Designing a minibinder against a putative TIM-barrel hydrolase

The site on this putative bacterial metal-dependent hydrolase posed a problem of mixed chemistry. Its largely helical surface placed aromatic and aliphatic side chains close to acidic and basic ones. Covering nonpolar groups releases ordered water, but covering a charge costs energy unless a partner replaces the water it loses, and a binder had to manage both.

Target sequence: MAFPEAPPIRLILDAHTHCGYTVPYEDLAAEWKLGGIDGGVVFSPVEEIYDRYDPFFTDSQEYALKRRRVHEYLLKSASDTIFPYFFVWNDFPRIPDGFFGIKWHRHADEPVYAYGTPSCDRTIEEICEKRLPIVLEEEFQNTLSFIRKIDGRTIVIIPHLGHLNGGYFKLKKAGVFENQHVWVDTALAAEWEIGDFVSTYGSERIMFGSDYPFGTPSRERRKIDSLFSGTDLKAILGGNLLRLLGNKAENFCRA

Starting binder sequence: MTLKEQLKEIAEKLNTIRTEKKNMLDADKSGLSPEEILEIKNQYESADNQYDEVEMIIENAPEMGMSEQDVKKAIAFYKKQLKKFD

Here is the predicted structure of the unmutated complex.
Amino acid sequence: MAFPEAPPIRLILDAHTHCGYTVPYEDLAAEWKLGGIDGGVVFSPVEEIYDRYDPFFTDSQEYALKRRRVHEYLLKSASDTIFPYFFVWNDFPRIPDGFFGIKWHRHADEPVYAYGTPSCDRTIEEICEKRLPIVLEEEFQNTLSFIRKIDGRTIVIIPHLGHLNGGYFKLKKAGVFENQHVWVDTALAAEWEIGDFVSTYGSERIMFGSDYPFGTPSRERRKIDSLFSGTDLKAILGGNLLRLLGNKAENFCRA
Amino acid sequence: MTLKEQLKEIAEKLNTIRTEKKNMLDADKSGLSPEEILEIKNQYESADNQYDEVEMIIENAPEMGMSEQDVKKAIAFYKKQLKKFD
Repeated sequence: MAFPEAPPIRLILDAHTHCGYTVPYEDLAAEWKLGGIDGGVVFSPVEEIYDRYDPFFTDSQEYALKRRRVHEYLLKSASDTIFPYFFVWNDFPRIPDGFFGIKWHRHADEPVYAYGTPSCDRTIEEICEKRLPIVLEEEFQNTLSFIRKIDGRTIVIIPHLGHLNGGYFKLKKAGVFENQHVWVDTALAAEWEIGDFVSTYGSERIMFGSDYPFGTPSRERRKIDSLFSGTDLKAILGGNLLRLLGNKAENFCRA
Repeated sequence: MTLKEQLKEIAEKLNTIRTEKKNMLDADKSGLSPEEILEIKNQYESADNQYDEVEMIIENAPEMGMSEQDVKKAIAFYKKQLKKFD
């Protein structure tokens, strides 16, 4: 069998959280418990990867050590319901075993990725070869260019329904969501935009997320509970994420 | 009514609802079950979120990339959501 069916209990999974030394797993787990959330995706806080307050930041031994330590921390948190993503930075390392996806992140005033360099291209090719999904937060034009560069070789997830990628409606007008290899998460997104996405594109490429600690997992889950029911609700609250991350079955299957 | 006037009317209704639920949460709840208290809290949070969303549209619809038709759809959405607080 290539892939298992969705879990019979319908796991509730959060597709978007920060977790690391400054945002400890124990605090995240407590917030998940309050929301009836069984687990989810964890990736590093930005501040443990690069100096987001210095637009000319190039790197340092201090930050290289921070990146190594936080990713070791995340791998220790991994379980059947906890899925660490690797946060790629401009050092463009090989992707360690044990990660289920990629965080590729910068805001407009933060340090820029070295697009077009051999190291960046090599890392993108490795990500695509491993078919690792990519949570992409980038400015609008770089979002479009990145999606073209990936060219459907893996899934690109636009977080927050694109609020920080230029805006939901701007991305919609650009045809971004017509691409079947582009998915979204709901973290901190407006309820009406979440509703519009599902009514326009269906419920198969959208995942519940909280953006903990900036969002509250229970409060963000409530948005989804209030908008949907039945099959749509089950898909958004965890089924889609499990389908996306069926890499455990794929790792043992040659389909 | 103009689209902006319709949004403001929705925002006023949401503000009334969120204020009412906040007052209930701050009051003596000894006659309410834990489930009833949780429902009031959930209704407060929903109205509060939707209020902020509507205010954002009022102030920033063009910057958000919303067409006139997008605003009309948002209005229809929030009118439907308002009925859930009855």

All structures and outcomes here were computed, and none was tested by experiment. The binder had 86 residues, so every higher residue number belongs to the target. Its second helix ran past the target's Glu191, Arg219 and Arg222, while its third faced Phe169, Trp192 and Leu227. Each round made one substitution in the current lead, meaning the best design so far.

Round 1. Grafting Y78L onto the starting design loosened its predicted grip on the target. Tyr78, in the binder's third helix, had rested against the target's Trp192, whereas leucine found no lasting contact. Leucine is hydrophobic too, but it probably lacked the reach and flat face needed to meet the indole ring. The substitution was dropped.

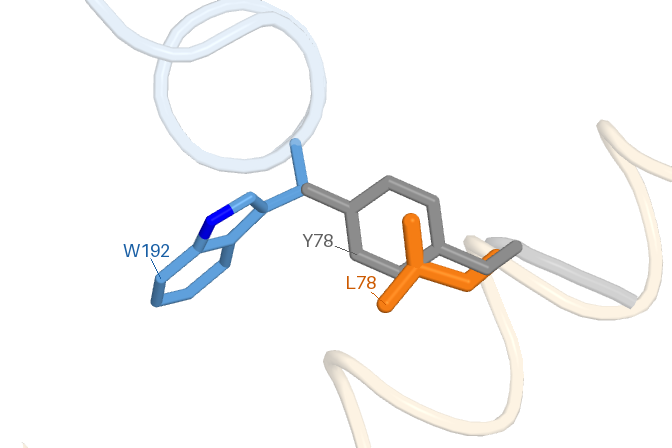
Y78L beside the target's Trp192, with the old side chain in gray, the new one in orange and the target in blue. In every panel, a dashed line is a polar contact in that particular model; the text counts only contacts that most of the models share.

Round 2. Here is what F77N did to the binder: it sharply lowered the predicted affinity. Phe77, also in the third helix, had nestled against Glu191, Trp192 and Leu227 of the target. With asparagine there, the binder could not be placed reliably. A small polar amide was presumably unable to replace the broad nonpolar surface of the ring, and Phe77 stayed.

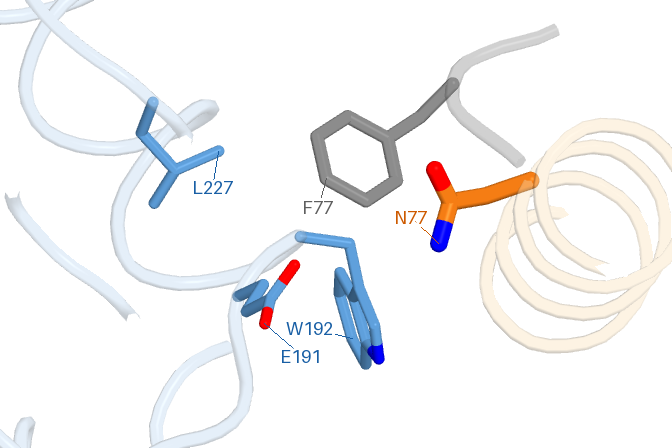
F77N with the target's Glu191, Trp192 and Leu227.

Round 3. When introduced into the binder, D70Q impaired predicted binding. Glutamine lay against the target's Phe169, as the third helix's Asp70 had, but the backbone of Gly65 in the binder's loop lost its hydrogen bond to the target's Lys173. The negative charge may have helped hold this region near the lysine, so a similar shape was not enough. Asp70 was kept.

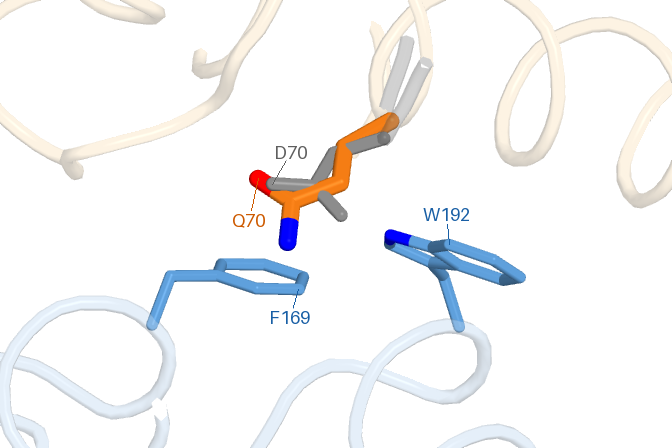
D70Q with the target's Phe169 and Trp192.

Round 4. Adding N42F to the current lead left its modelled grip about the same. Asn42, in the second helix, had both touched the target's Arg222 and hydrogen-bonded to it, and phenylalanine kept only the packing. Aromatic rings can sit favorably against arginine, which perhaps offset the missing bond. The lead did not change.

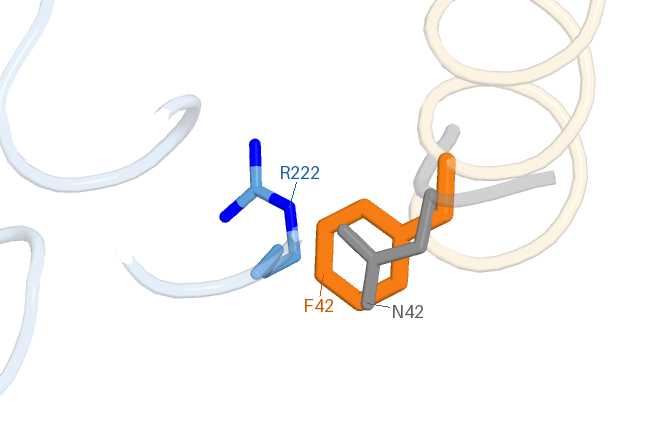
N42F beside the target's Arg222.

Round 5. The effect of K84S was to lower the expected affinity. Lys84, near the end of the third helix, had donated a hydrogen bond to the backbone of the target's Ser226. Serine made no persistent contact, probably because its hydroxyl could not span the distance that lysine's long chain had. Lys84 remained.

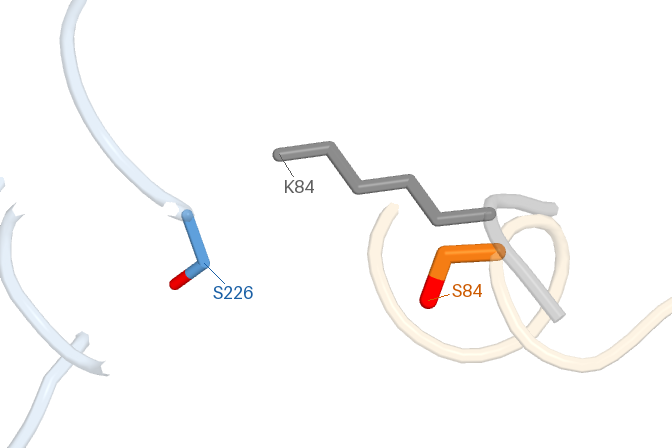
K84S beside the target's Ser226.

Round 6. Once in the binder, F77K severely impaired predicted binding. The ring's contacts with the target's Glu191, Trp192 and Leu227 again gave way to an uncertain placement of the binder. Lysine offered a long hydrocarbon stem and a charge opposite to that of Glu191, yet it too was discarded. Together with round 2, this suggested a need for nonpolar bulk at position 77.

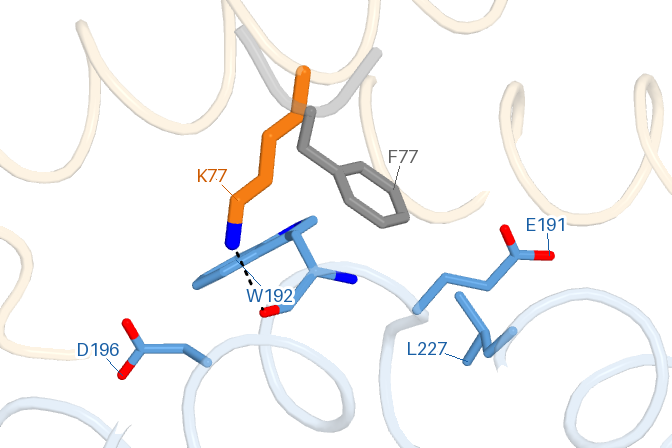
F77K with the target's Glu191, Trp192, Asp196 and Leu227.

Round 7. Grafting Q50Y onto the current lead left its predicted hold essentially unchanged. Tyrosine preserved the hydrogen bond from this second-helix position to the target's Glu191 and added packing against it. Meanwhile, the binder's Glu53 lost both its packing on Glu191 and its unfavorable closeness to that like charge. Gains and losses may have cancelled, and Gln50 stayed.

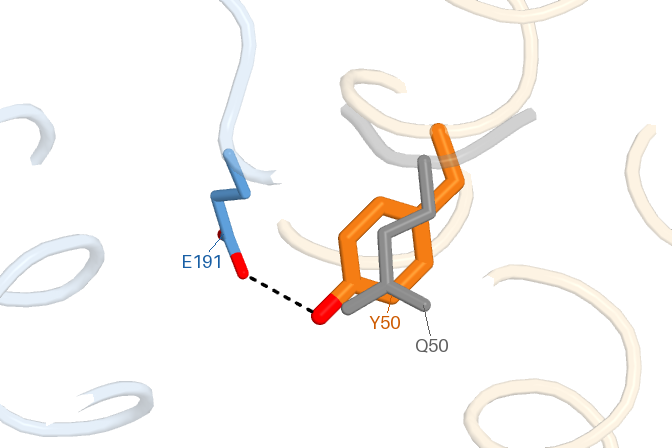
Q50Y beside the target's Glu191.

Round 8. With A74M, the computed affinity fell steeply. Both the original alanine and the methionine touched the target's Trp192 from the third helix, so the contacts alone did not explain the loss. One plausible reading is that only a small side chain fitted, and that a larger one disturbed how the helix sat on the tryptophan. Ala74 was retained.

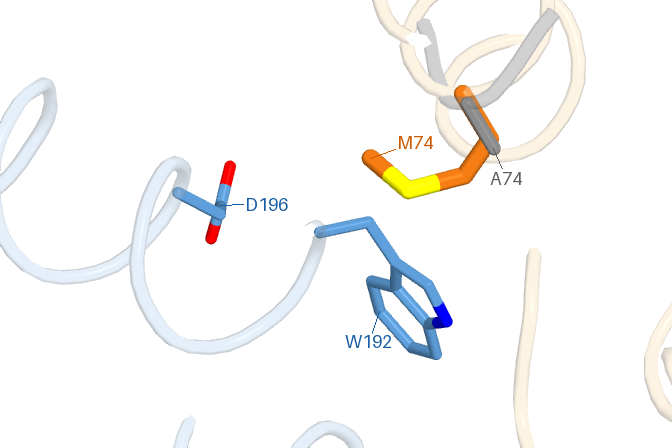
A74M with the target's Trp192 and Asp196.

Round 9. When introduced into the second helix, N49Y weakened predicted binding. Asn49 had hydrogen-bonded to the target's Arg219. Tyrosine instead bonded to Lys223 and the backbone of Ala189, and leaned on Glu191, Arg219 and Lys223. Elsewhere, the binder's Met64 reached Trp192 and its Gln81 bonded to Glu191. The richer contacts gave no obvious reason for the result, though the ring may have shielded charged groups from water without compensating them. The substitution was dropped.

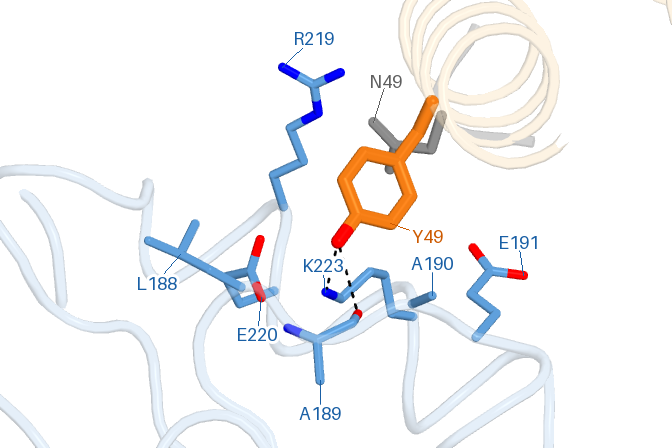
N49Y amid the target's Leu188, Ala189, Ala190, Glu191, Arg219, Glu220 and Lys223.

Round 10. Placing Y78E on the current lead greatly loosened its modelled grip. Where tyrosine had lain against the target's Trp192, glutamate only grazed it. The loss exceeded that with leucine, suggesting that removing the ring was costly and that putting a charge beside this nonpolar patch was costlier still. Tyr78 stayed.

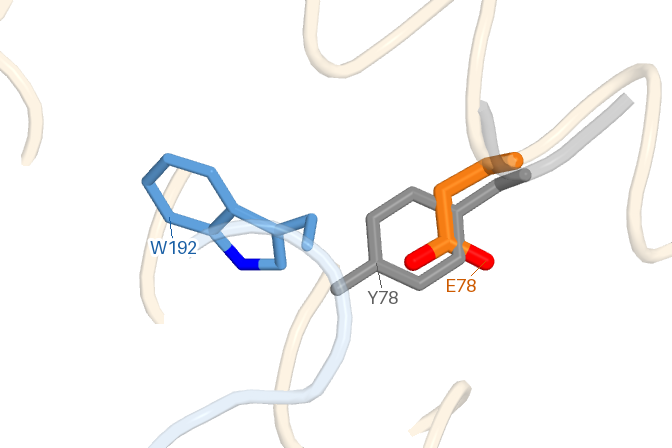
Y78E beside the target's Trp192.

Round 11. Here is what Q69E did: it raised the predicted affinity. Neither glutamine nor glutamate at this third-helix position kept a regular contact with the target, and the binder's Asn42 even lost its packing against Arg222, so direct contacts did not account for the gain. The new charge might have attracted the target's Lys170 and Lys173 from a distance, or stabilized the start of its own helix. This design became the current lead.

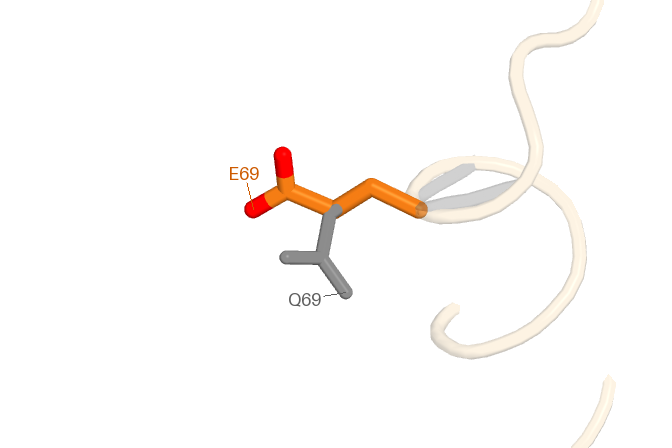
Q69E, with no target residue close enough to be drawn.

Round 12. When introduced into the new lead, E63D had little effect on predicted binding. Glu63, at the end of the second helix, had hydrogen-bonded through its backbone to the target's Lys170, while aspartate scarcely reached that residue. The negative charge was preserved and may have mattered more than the bond. Glu63 was kept.

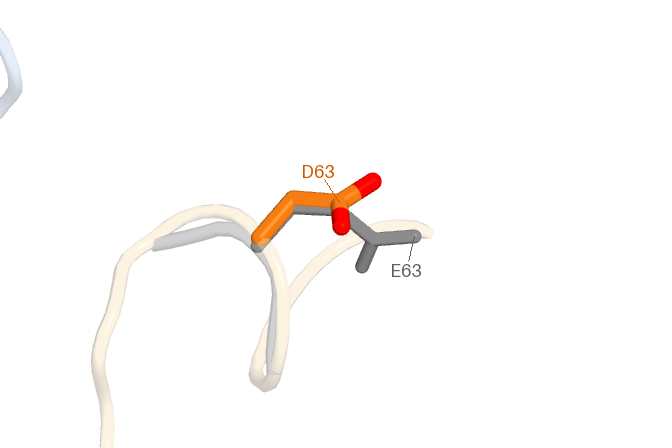
E63D, with no target residue near enough to appear.

Round 13. Grafting D48N onto the current lead left its expected grip about where it was. The second helix's Asp48 had formed a salt bridge with the target's Arg219, and asparagine held no steady contact. However, the binder's Asn42 regained its packing on Arg222, Met66 settled against Trp192, and Lys41 no longer sat near the like charge of Arg222. These shifts may have made up for the bridge. Asp48 remained.

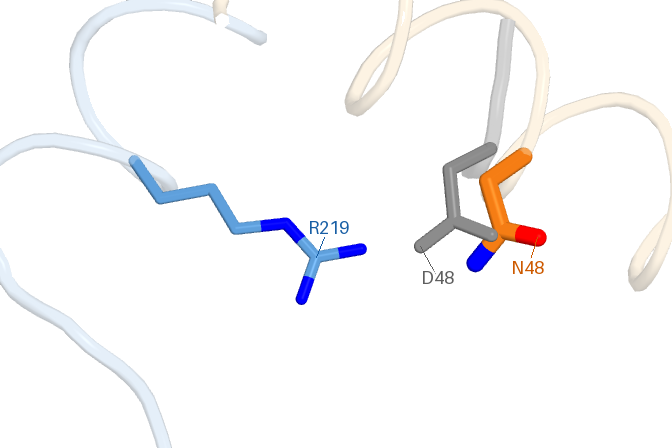
D48N beside the target's Arg219.

Round 14. The effect of N49D was to raise the computed affinity. Asparagine's hydrogen bond to the target's Arg219 gave way to salt bridges with Arg219 and Arg222, plus packing against Lys223. The binder's Asn42 and Glu45 also came to rest on Arg222, and Lys41 no longer crowded it. Aspartate sat near the target's negative Glu191, but the surrounding positive charge apparently outweighed that repulsion. Unlike the tyrosine of round 9, it supplied a countercharge without added bulk. It joined Q69E in the current lead.

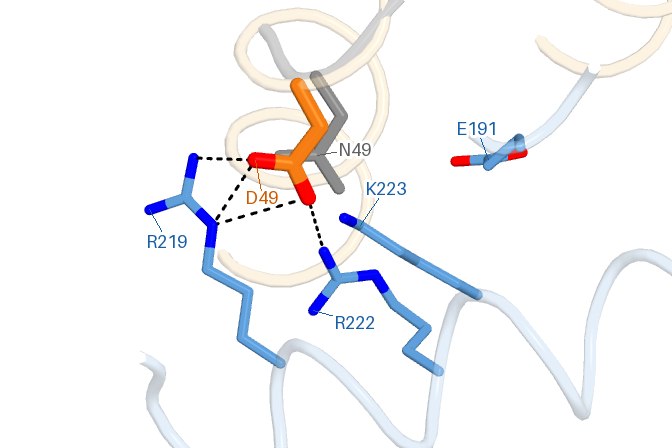
N49D with the target's Glu191, Arg219, Arg222 and Lys223.

Round 15. Once in the binder, D70I impaired predicted binding. In this lead, Asp70 had touched the target's Phe169 and formed a salt bridge with Lys173. Isoleucine kept the Phe169 contact and added Trp192, but gave up the bridge, and the binder's Glu53 lost its packing on Glu191. As in round 3, removing the charge seemed to be the problem, and Asp70 stayed.

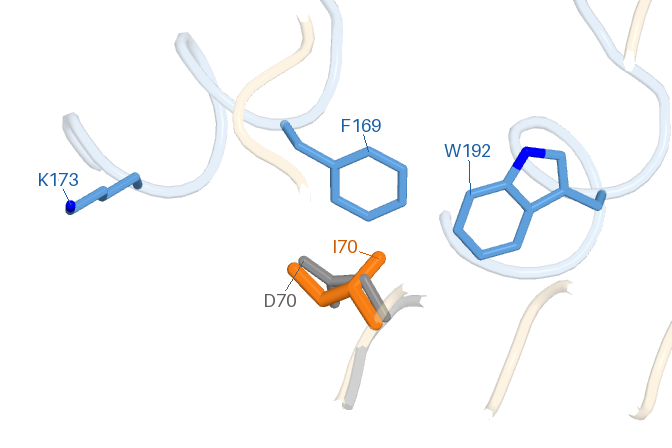
D70I with the target's Phe169, Lys173 and Trp192.

The best design overall came from round 14 and carried Q69E and N49D. It was predicted to bind better than the starting design, with a confidently modelled interface.

Final binder sequence: MTLKEQLKEIAEKLNTIRTEKKNMLDADKSGLSPEEILEIKNQYESADDQYDEVEMIIENAPEMGMSEEDVKKAIAFYKKQLKKFD

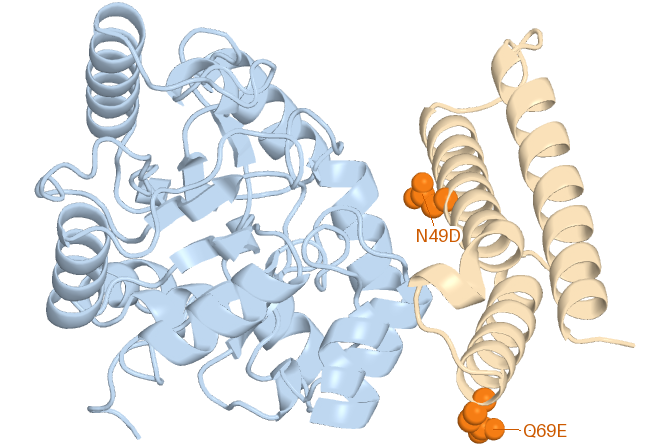
The final complex, with the target in pale blue, the binder in pale orange and the side chains that differ from the start as orange spheres.

The predictions favored a close nonpolar fit around the target's Trp192, with aromatic rings at binder positions 77 and 78 and a small alanine at 74. Around that core they favored acidic side chains: Asp49 facing the target's Arg219 and Arg222, Asp70 facing Lys173, and Glu69 despite its lack of direct contact. They also favored a long hydrogen-bond donor at 84 to reach the target's Ser226 backbone. Binder positions 42, 48, 50 and 63 tolerated the single alternatives tried. By these predictions, a designer should avoid small polar or charged replacements for the rings, a shorter aliphatic side chain at 78, extra bulk at 49 or 74, a short side chain at 84, and loss of the charge at 70.